The target is a bacterial carrier domain-containing protein.

Target sequence: MTGQPEVSESSGQQGLPPSRAEIDRRLKSILCDILGLDPDDVAGFDQDTGLFGHLPELDSMAVAGLLTEMEDRLDIMIDDDDVDGEMLETYGGLLAFAEAKMVEG

Starting minibinder sequence: PPAAYYGGYFENEEEFREVLILLRKDIRELIGLKREGGYSDEEIERAIDELVKNYPEKERERAEELMRRVMAQV

In silico complex, binder last:
């Protein structure tokens, strides 16, 4: 077994756009913090993992907290018009939404 | 259909959207008060107490819990 180089560390410098993998990690951290979910369970979330309507912890009020934390911790702006059921239906939808917001700037 | 998401899970879609908009606005305000306004944790607690009065009585405890949970991360 060769030692794989560990040069894939994300930059700690502010102002650089994070990778999809970094956004994924931050979103999972946000979900744990806001919903009180077990980190081991959240680490297993994938594209098809059901969120709103599937996690009892993620009710309408928790959605508001989640979106606001995403704005704060990902440094993005989420308009109320941006919010629909499809972006909240699965983890993949939420991640894609966050990634799109961070790319646009 | 989407009605189960908005109407069946909540009393109606308009109530869901209004609660979402109100709570997001209030949480954004609280974050601003703490980070830009320099509010202490005690001042934030008082602001939360005032803001939850605008919520239906049945939902005040849940709104307060979510506001506190978010502000613990700020």
């Amino acid at each position: 077994m060769t030692g794989q180089p560990e040069v894939s560390e994300s930059s700690g410098q502010q102002g650089l756009p994070p990778s999809r993998a970094e956004i994924d990690r931050r979103l999972k951290s946000i979900l744990c913090d806001i919903l009180g979910l077990d980190p081991d369970d959240v680490a297993g979330f994938d594209q098809d993992t059901g969120l709103f309507g599937h996690l009892p912890e993620l009710d309408s009020m928790a959605v508001a907290g989640l979106l606001t934390e995403m704005e704060d911790r990902l440094d993005i702006m989420i308009d109320d018009d941006d919010v629909d059921g499809e972006m909240l239906e699965t983890y993949g939808g939420l991640l894609a939404f966050a990634e799109a917001k961070m790319v646009e700037g | 259909p989407p009605a189960a998401y908005y109407g069946g899970y909540f009393e109606n879609e308009e109530e869901f959207r209004e609660v979402l908009i109100l709570l997001r606005k209030d949480i954004r305000e609280l974050i601003g008060l703490k980070r830009e306004g320099g509010y202490s944790d005690e001042e934030i607690e008082r602001a939360i107490d005032e803001l939850v009065k605008n919520y239906p009585e049945k939902e005040r405890e849940r709104a307060e819990e979510l506001m506190r949970r978010v502000m613990a991360q700020v």

All structures and effects on binding described here are computed, not measured.

## Variant 1: R62A and A63E

Combining R62A with A63E is predicted to weaken binding. In the starting design, R62 on binder helix 4 forms a salt bridge with target D59, hydrogen-bonds to the backbone of target E57 and rests against target M61, which binder A63 only grazes. The variant cannot be placed reliably on the target. Removing a positive charge and adding a negative one near an acidic loop is a plausible cause, but the two effects cannot be separated. The starting design remains the running best.

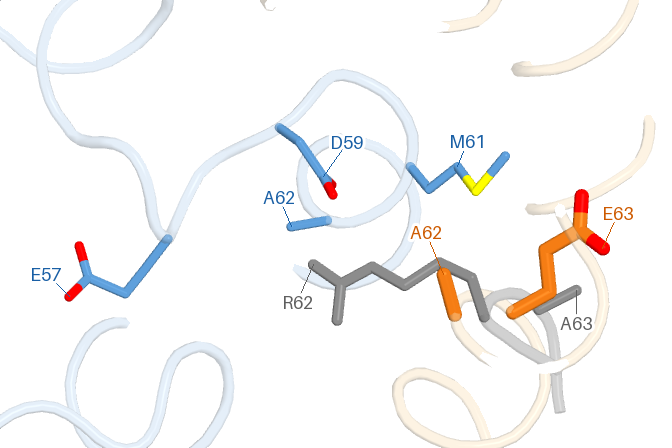
R62A and A63E are shown with target E57, D59, M61 and A62, with old side chains in gray, new ones in orange and target residues in blue. Dashes in these pictures mark polar contacts in a single prediction; some don't hold up in repeat predictions, and the text doesn't count them.

## Variant 2: L66V

L66V is predicted to be highly advantageous, and this variant becomes the running best. On binder helix 4, leucine touches target M61 and A62, whereas valine keeps only M61. The contacts alone do not explain so large a gain. Valine branches close to the backbone, and that compact nonpolar shape may sit more comfortably against the methionine.

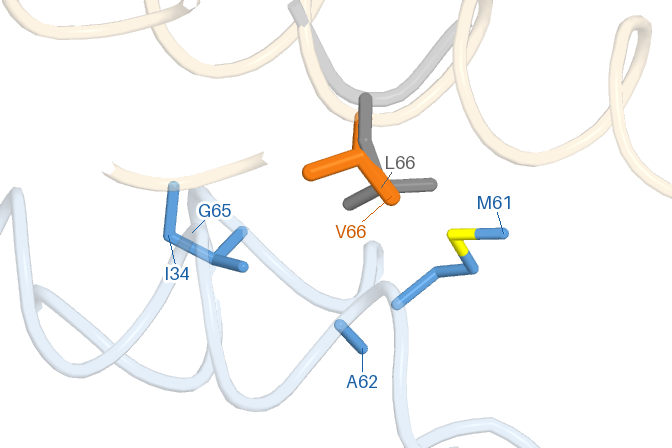
L66V is shown with target I34, M61, A62 and G65.

## Variant 3: I27L and E59V

Together, I27L and E59V score above the running best, and both are carried forward. On binder helix 2, L27 keeps the contact with target T68 and also reaches target A64. Binder loop position 59 lies against target M61 before and after, but valine offers it a nonpolar surface and removes a negative charge facing an acidic target. Elsewhere, binder Y9 gains a hydrogen bond to target D59 and a contact with M61, while binder L23 loses touch with that methionine. Either mutation could account for the gain.

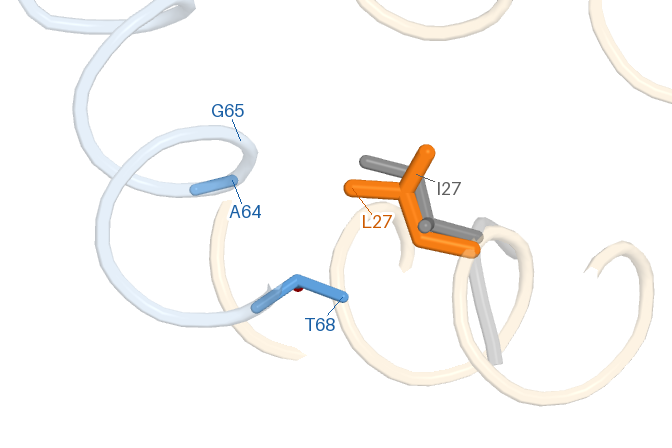
I27L is shown with target A64, G65 and T68.

## Variant 4: V66S

V66S is computed to be strongly unfavorable. Serine still touches target M61 and even adds a hydrogen bond to its backbone, but binder Y9 loses contact with M61, and binder R62 loses its hydrogen bond to target E57. Burying a hydroxyl costs it its interactions with water, and the new bond probably cannot repay both that cost and the loss of valine's nonpolar surface.

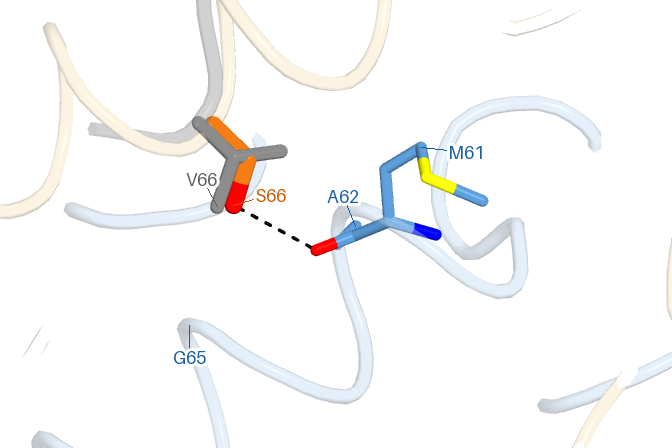
V66S is shown with target M61, A62 and G65.

## Variant 5: R17H

The R17H variant scores below the running best. From binder helix 2, arginine donates hydrogen bonds to the backbone of target D80 and V83. Histidine makes no lasting contact with the target, presumably because it is too short to span the gap.

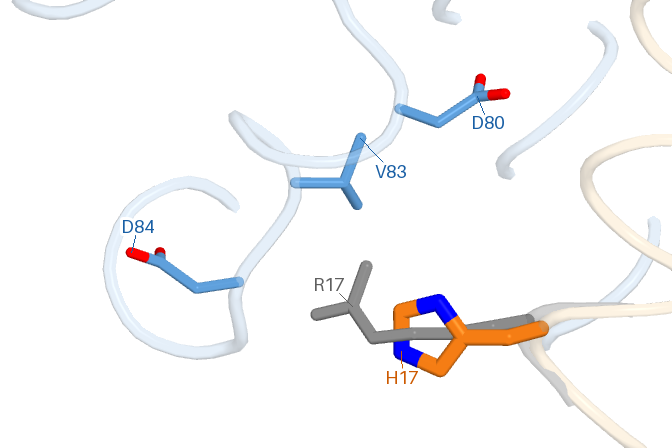
R17H is shown with target D80, V83 and D84.

## Variant 6: F16W and G37L

Pairing F16W with G37L, both on binder helix 2, is predicted to be severely damaging. In the running best, F16 lies against target S60, while G37 has no consistent partner on the target. The variant yields no reliable model of the complex, so its contacts offer no explanation. Both mutations add bulk, and this pair alone cannot show which is responsible.

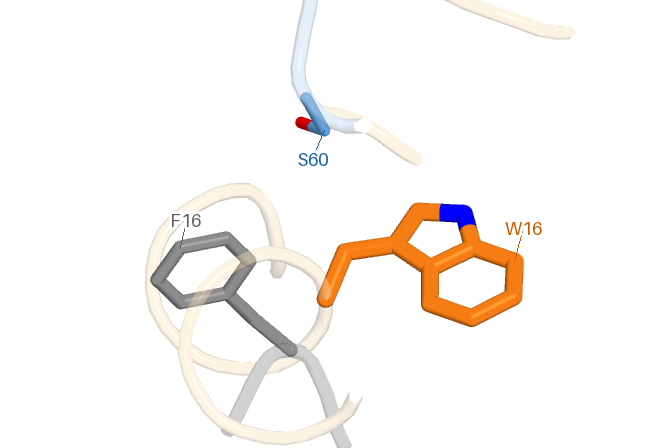
F16W is shown with target S60.

## Variant 7: F10Y

F10Y is computed to be unfavorable. The phenylalanine, in a binder loop, touches target S60 and M61, but tyrosine retains only S60. Neighboring binder Y9 also loses both its hydrogen bond to target D59 and its contact with M61. Accommodating the added hydroxyl may draw both rings away from the methionine.

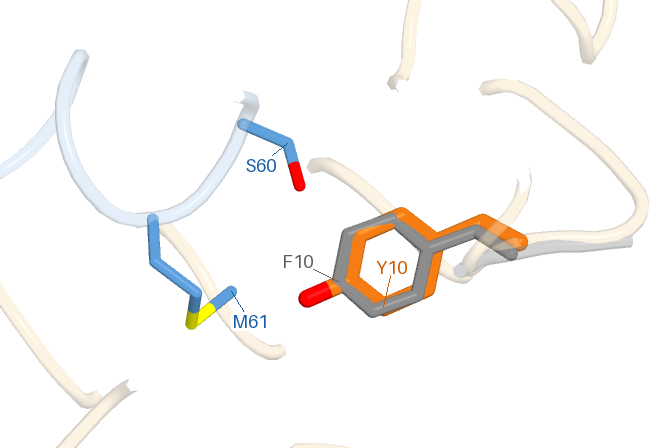
F10Y is shown with target S60 and M61.

## Variant 8: V66F

V66F is predicted to weaken binding. Where valine touches only target M61, phenylalanine also reaches target I34 and A62. However, binder Y5 parts from target F52, and binder V70 from target G65. The ring may prop the surfaces apart, so that a broader local contact comes at the expense of the overall fit.

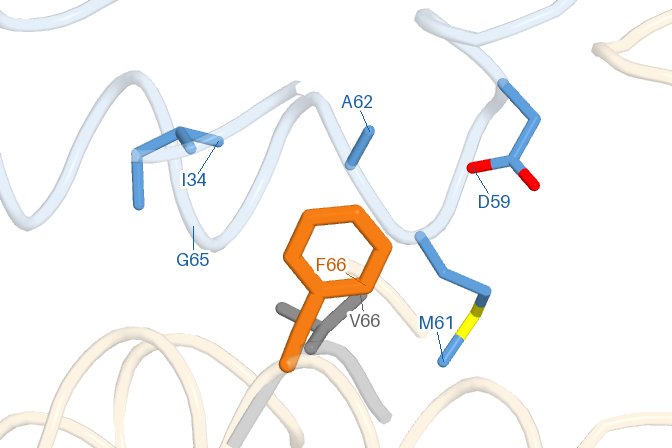
V66F is shown with target I34, D59, M61, A62 and G65.

## Variant 9: A47V and V66I

A47V with V66I is predicted to be tolerated, scoring about level with the running best, and neither is carried forward. Position 47, on binder helix 3, has no stable target contact with either side chain. Binder I66 keeps target M61 and adds target A62. Leucine also touches A62, so that contact alone is unlikely to explain its poorer showing. Unless A47V masks an effect, position 66 appears to prefer the nonpolar, beta-branched shape that valine and isoleucine share.

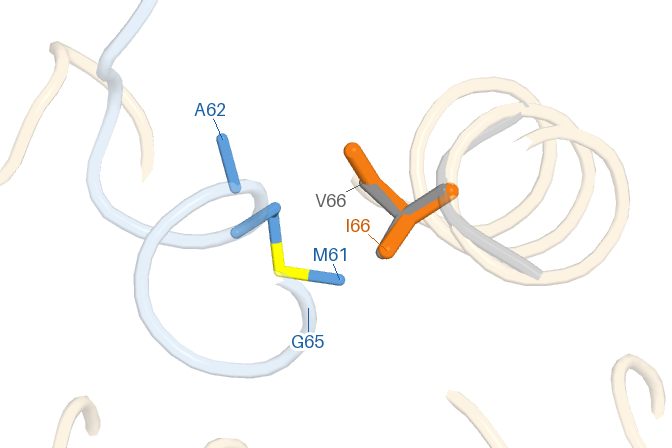
V66I is shown with target M61, A62 and G65.

## Variant 10: R24M

With R24M, the design scores far below the running best. R24, on binder helix 2, lies along target A64, L67 and I78, forms salt bridges with target E71 and D80, and hydrogen-bonds to the I78 backbone. No dependable binding arrangement emerges for the variant. Methionine resembles the nonpolar stem of arginine but lacks its charged tip, which suggests that the polar interactions are central here.

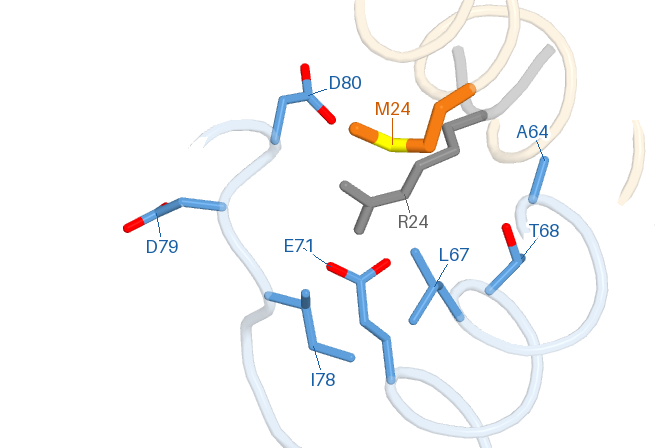
R24M is shown with the variant laid onto the earlier design's pose, near target A64, L67, E71, I78 and D80.

## Variant 11: A63P

A63P is predicted to weaken binding greatly. Alanine only brushes target M61 and proline makes no persistent contact, so little is lost directly. Yet the binder shifts on the target, and its Y9 loses hold of target D59 and M61. Proline lacks a backbone amide hydrogen and restricts backbone geometry, so it probably distorts this part of binder helix 4.

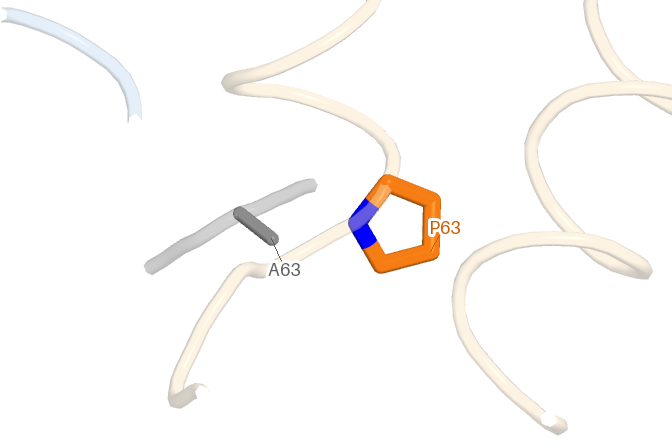
A63P is shown with the old binder laid onto the new pose, and no target residue is near enough to be drawn.

## Variant 12: R17V

R17V is predicted to be damaging. The hydrogen bonds to the backbone of target D80 and V83 disappear, valine finds no regular partner, and binder I21 also loses contact with D80. As with histidine, the likely lesson is that this position needs both reach and hydrogen-bond donors.

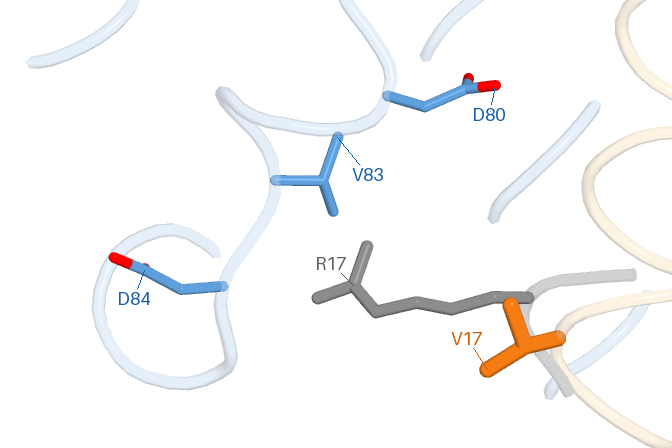
R17V is shown with target D80, V83 and D84.

## Variant 13: F16W

On its own, F16W is predicted to strengthen binding, and it joins the running best. Tryptophan preserves phenylalanine's contact with target S60, extends to target V63 and hydrogen-bonds to the S60 backbone. The indole seems well suited to this spot, as it supplies both a broader ring and an NH donor. This result points to G37L, alone or in combination with W16, as the liability in variant 6.

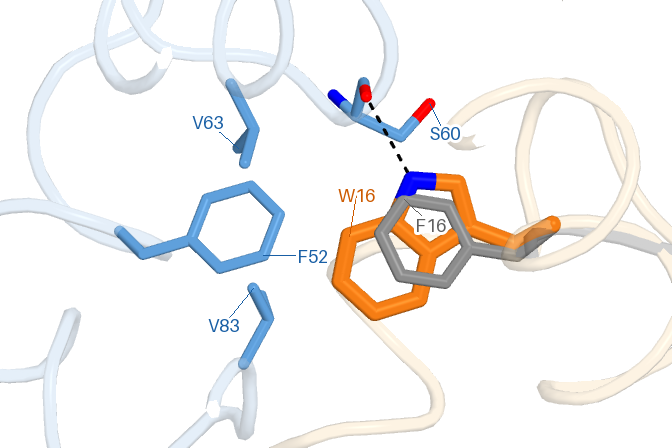
F16W is shown with target F52, S60, V63 and V83.

## Variant 14: R24Y

R24Y is computed to be highly unfavorable, and the binder's position on the target becomes uncertain. Tyrosine can donate a hydrogen bond, but its neutral ring cannot replace arginine's salt bridges to target E71 and D80. Its rigidity may also prevent it from reaching the backbone of target I78.

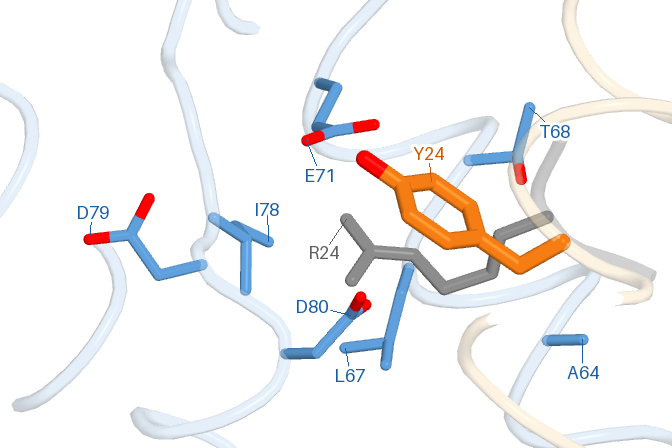
R24Y is shown with the variant laid onto the earlier design's pose, near target A64, L67, E71, I78 and D80.

## Variant 15: R24P

R24P scores far below the running best, again without a trustworthy model of the complex. Proline has neither the length nor the charge to bridge target E71 and D80, and it may also kink binder helix 2. Since methionine and tyrosine fare badly too, losing arginine could be explanation enough.

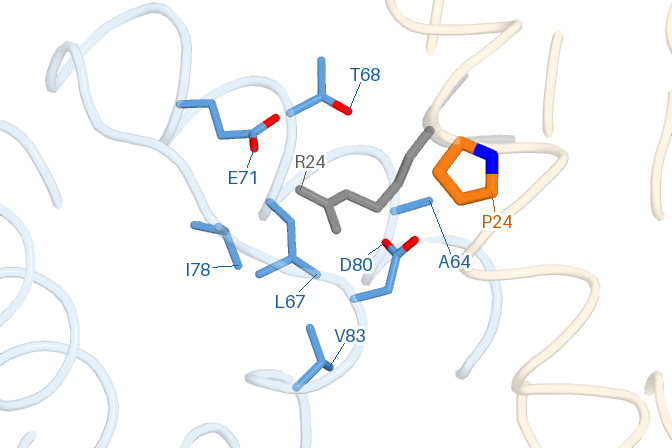
R24P is shown with the variant laid onto the earlier design's pose, near target A64, L67, E71, I78 and D80.

## Variant 16: L23F and R24K

The combination of L23F and R24K is predicted to be very damaging. Binder K24 keeps the salt bridge to target E71 and the hydrogen bond to target I78, but loses the bridge to target D80 and leans on target T68 instead of A64, L67 and I78. Beside it, binder F23 adds target M61 and G65 to leucine's contact with A64, while binder L20 and L27 lose target V63 and A64, respectively. Lysine's amine may be unable to span the acids as arginine's forked tip does, although crowding by the new ring could also be responsible.

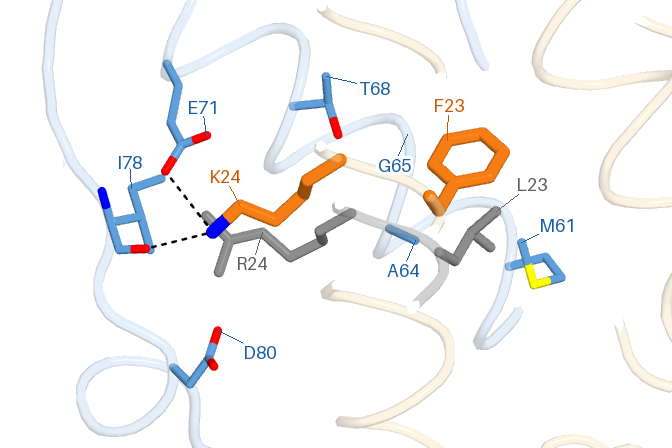
R24K and L23F are shown with target M61, A64, G65, T68, E71, I78 and D80.

## Variant 17: L20R and Q73R

L20R together with Q73R is computed to be favorable, and both are kept. On binder helix 2, R20 retains leucine's contacts with target A64 and V83, gives up target V63 and gains a salt bridge to target D80. Nearby, binder R17 trades its backbone hydrogen bonds for a salt bridge to target D81.

On binder helix 4, Q73 touches target D33 and E69, whereas the new arginine forms salt bridges with target E69 and D72, despite lying against the target's own positively charged R73. Better charge pairing probably outweighs that repulsion, but neither mutation can be credited alone.

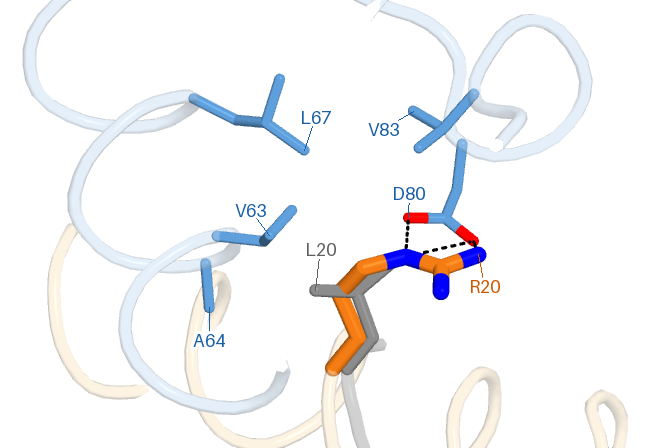
L20R is shown with target V63, A64, L67, D80 and V83.

## The final design and what the target favors

Variant 17 is the best design overall. It carries F16W, L20R, I27L, E59V, L66V and Q73R, and is predicted to bind far better than the starting design.

Final sequence: PPAAYYGGYFENEEEWREVRILLRKDLRELIGLKREGGYSDEEIERAIDELVKNYPEKVRERAEEVMRRVMARV

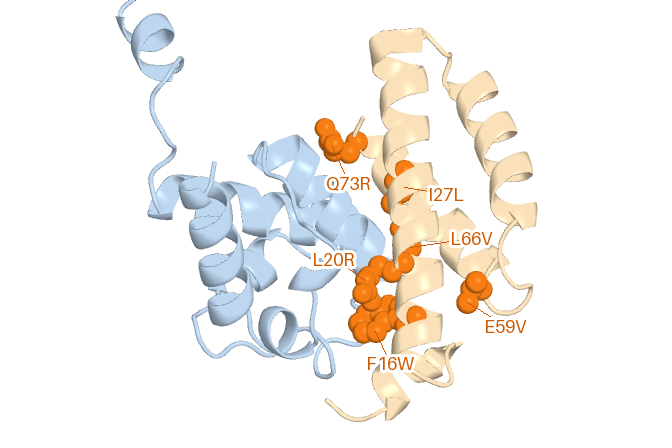
The final complex is shown with the target in pale blue, the binder in pale orange and the side chains that differ from the start as orange spheres.

The predictions favor a binder that surrounds target M61 with closely fitting nonpolar surface, supplied here by binder Y9, F10, V19, V59 and V66. Shape matters at binder position 66, where valine does well and isoleucine appears acceptable, but leucine, phenylalanine and serine fall short. Phenylalanine is preferred to tyrosine at binder position 10, and tryptophan to phenylalanine at position 16, where it can hydrogen-bond to the backbone of target S60.

Around this patch, the predictions favor arginines facing the target's acids and exposed backbone carbonyls. The strongest case is binder R24, which links target E71, D80 and I78; every variant that replaces it scores far lower. Binder R17 also outperforms histidine and valine. Support for binder R20, R62 and R73, as for L27 and V59, comes only from paired mutations and is less certain.

Finally, the predictions argue against proline at binder position 63 and, less directly, leucine at position 37. Both sites have little or no contact with the target, yet they probably help maintain the binder shape that presents the nonpolar patch and its surrounding arginines together.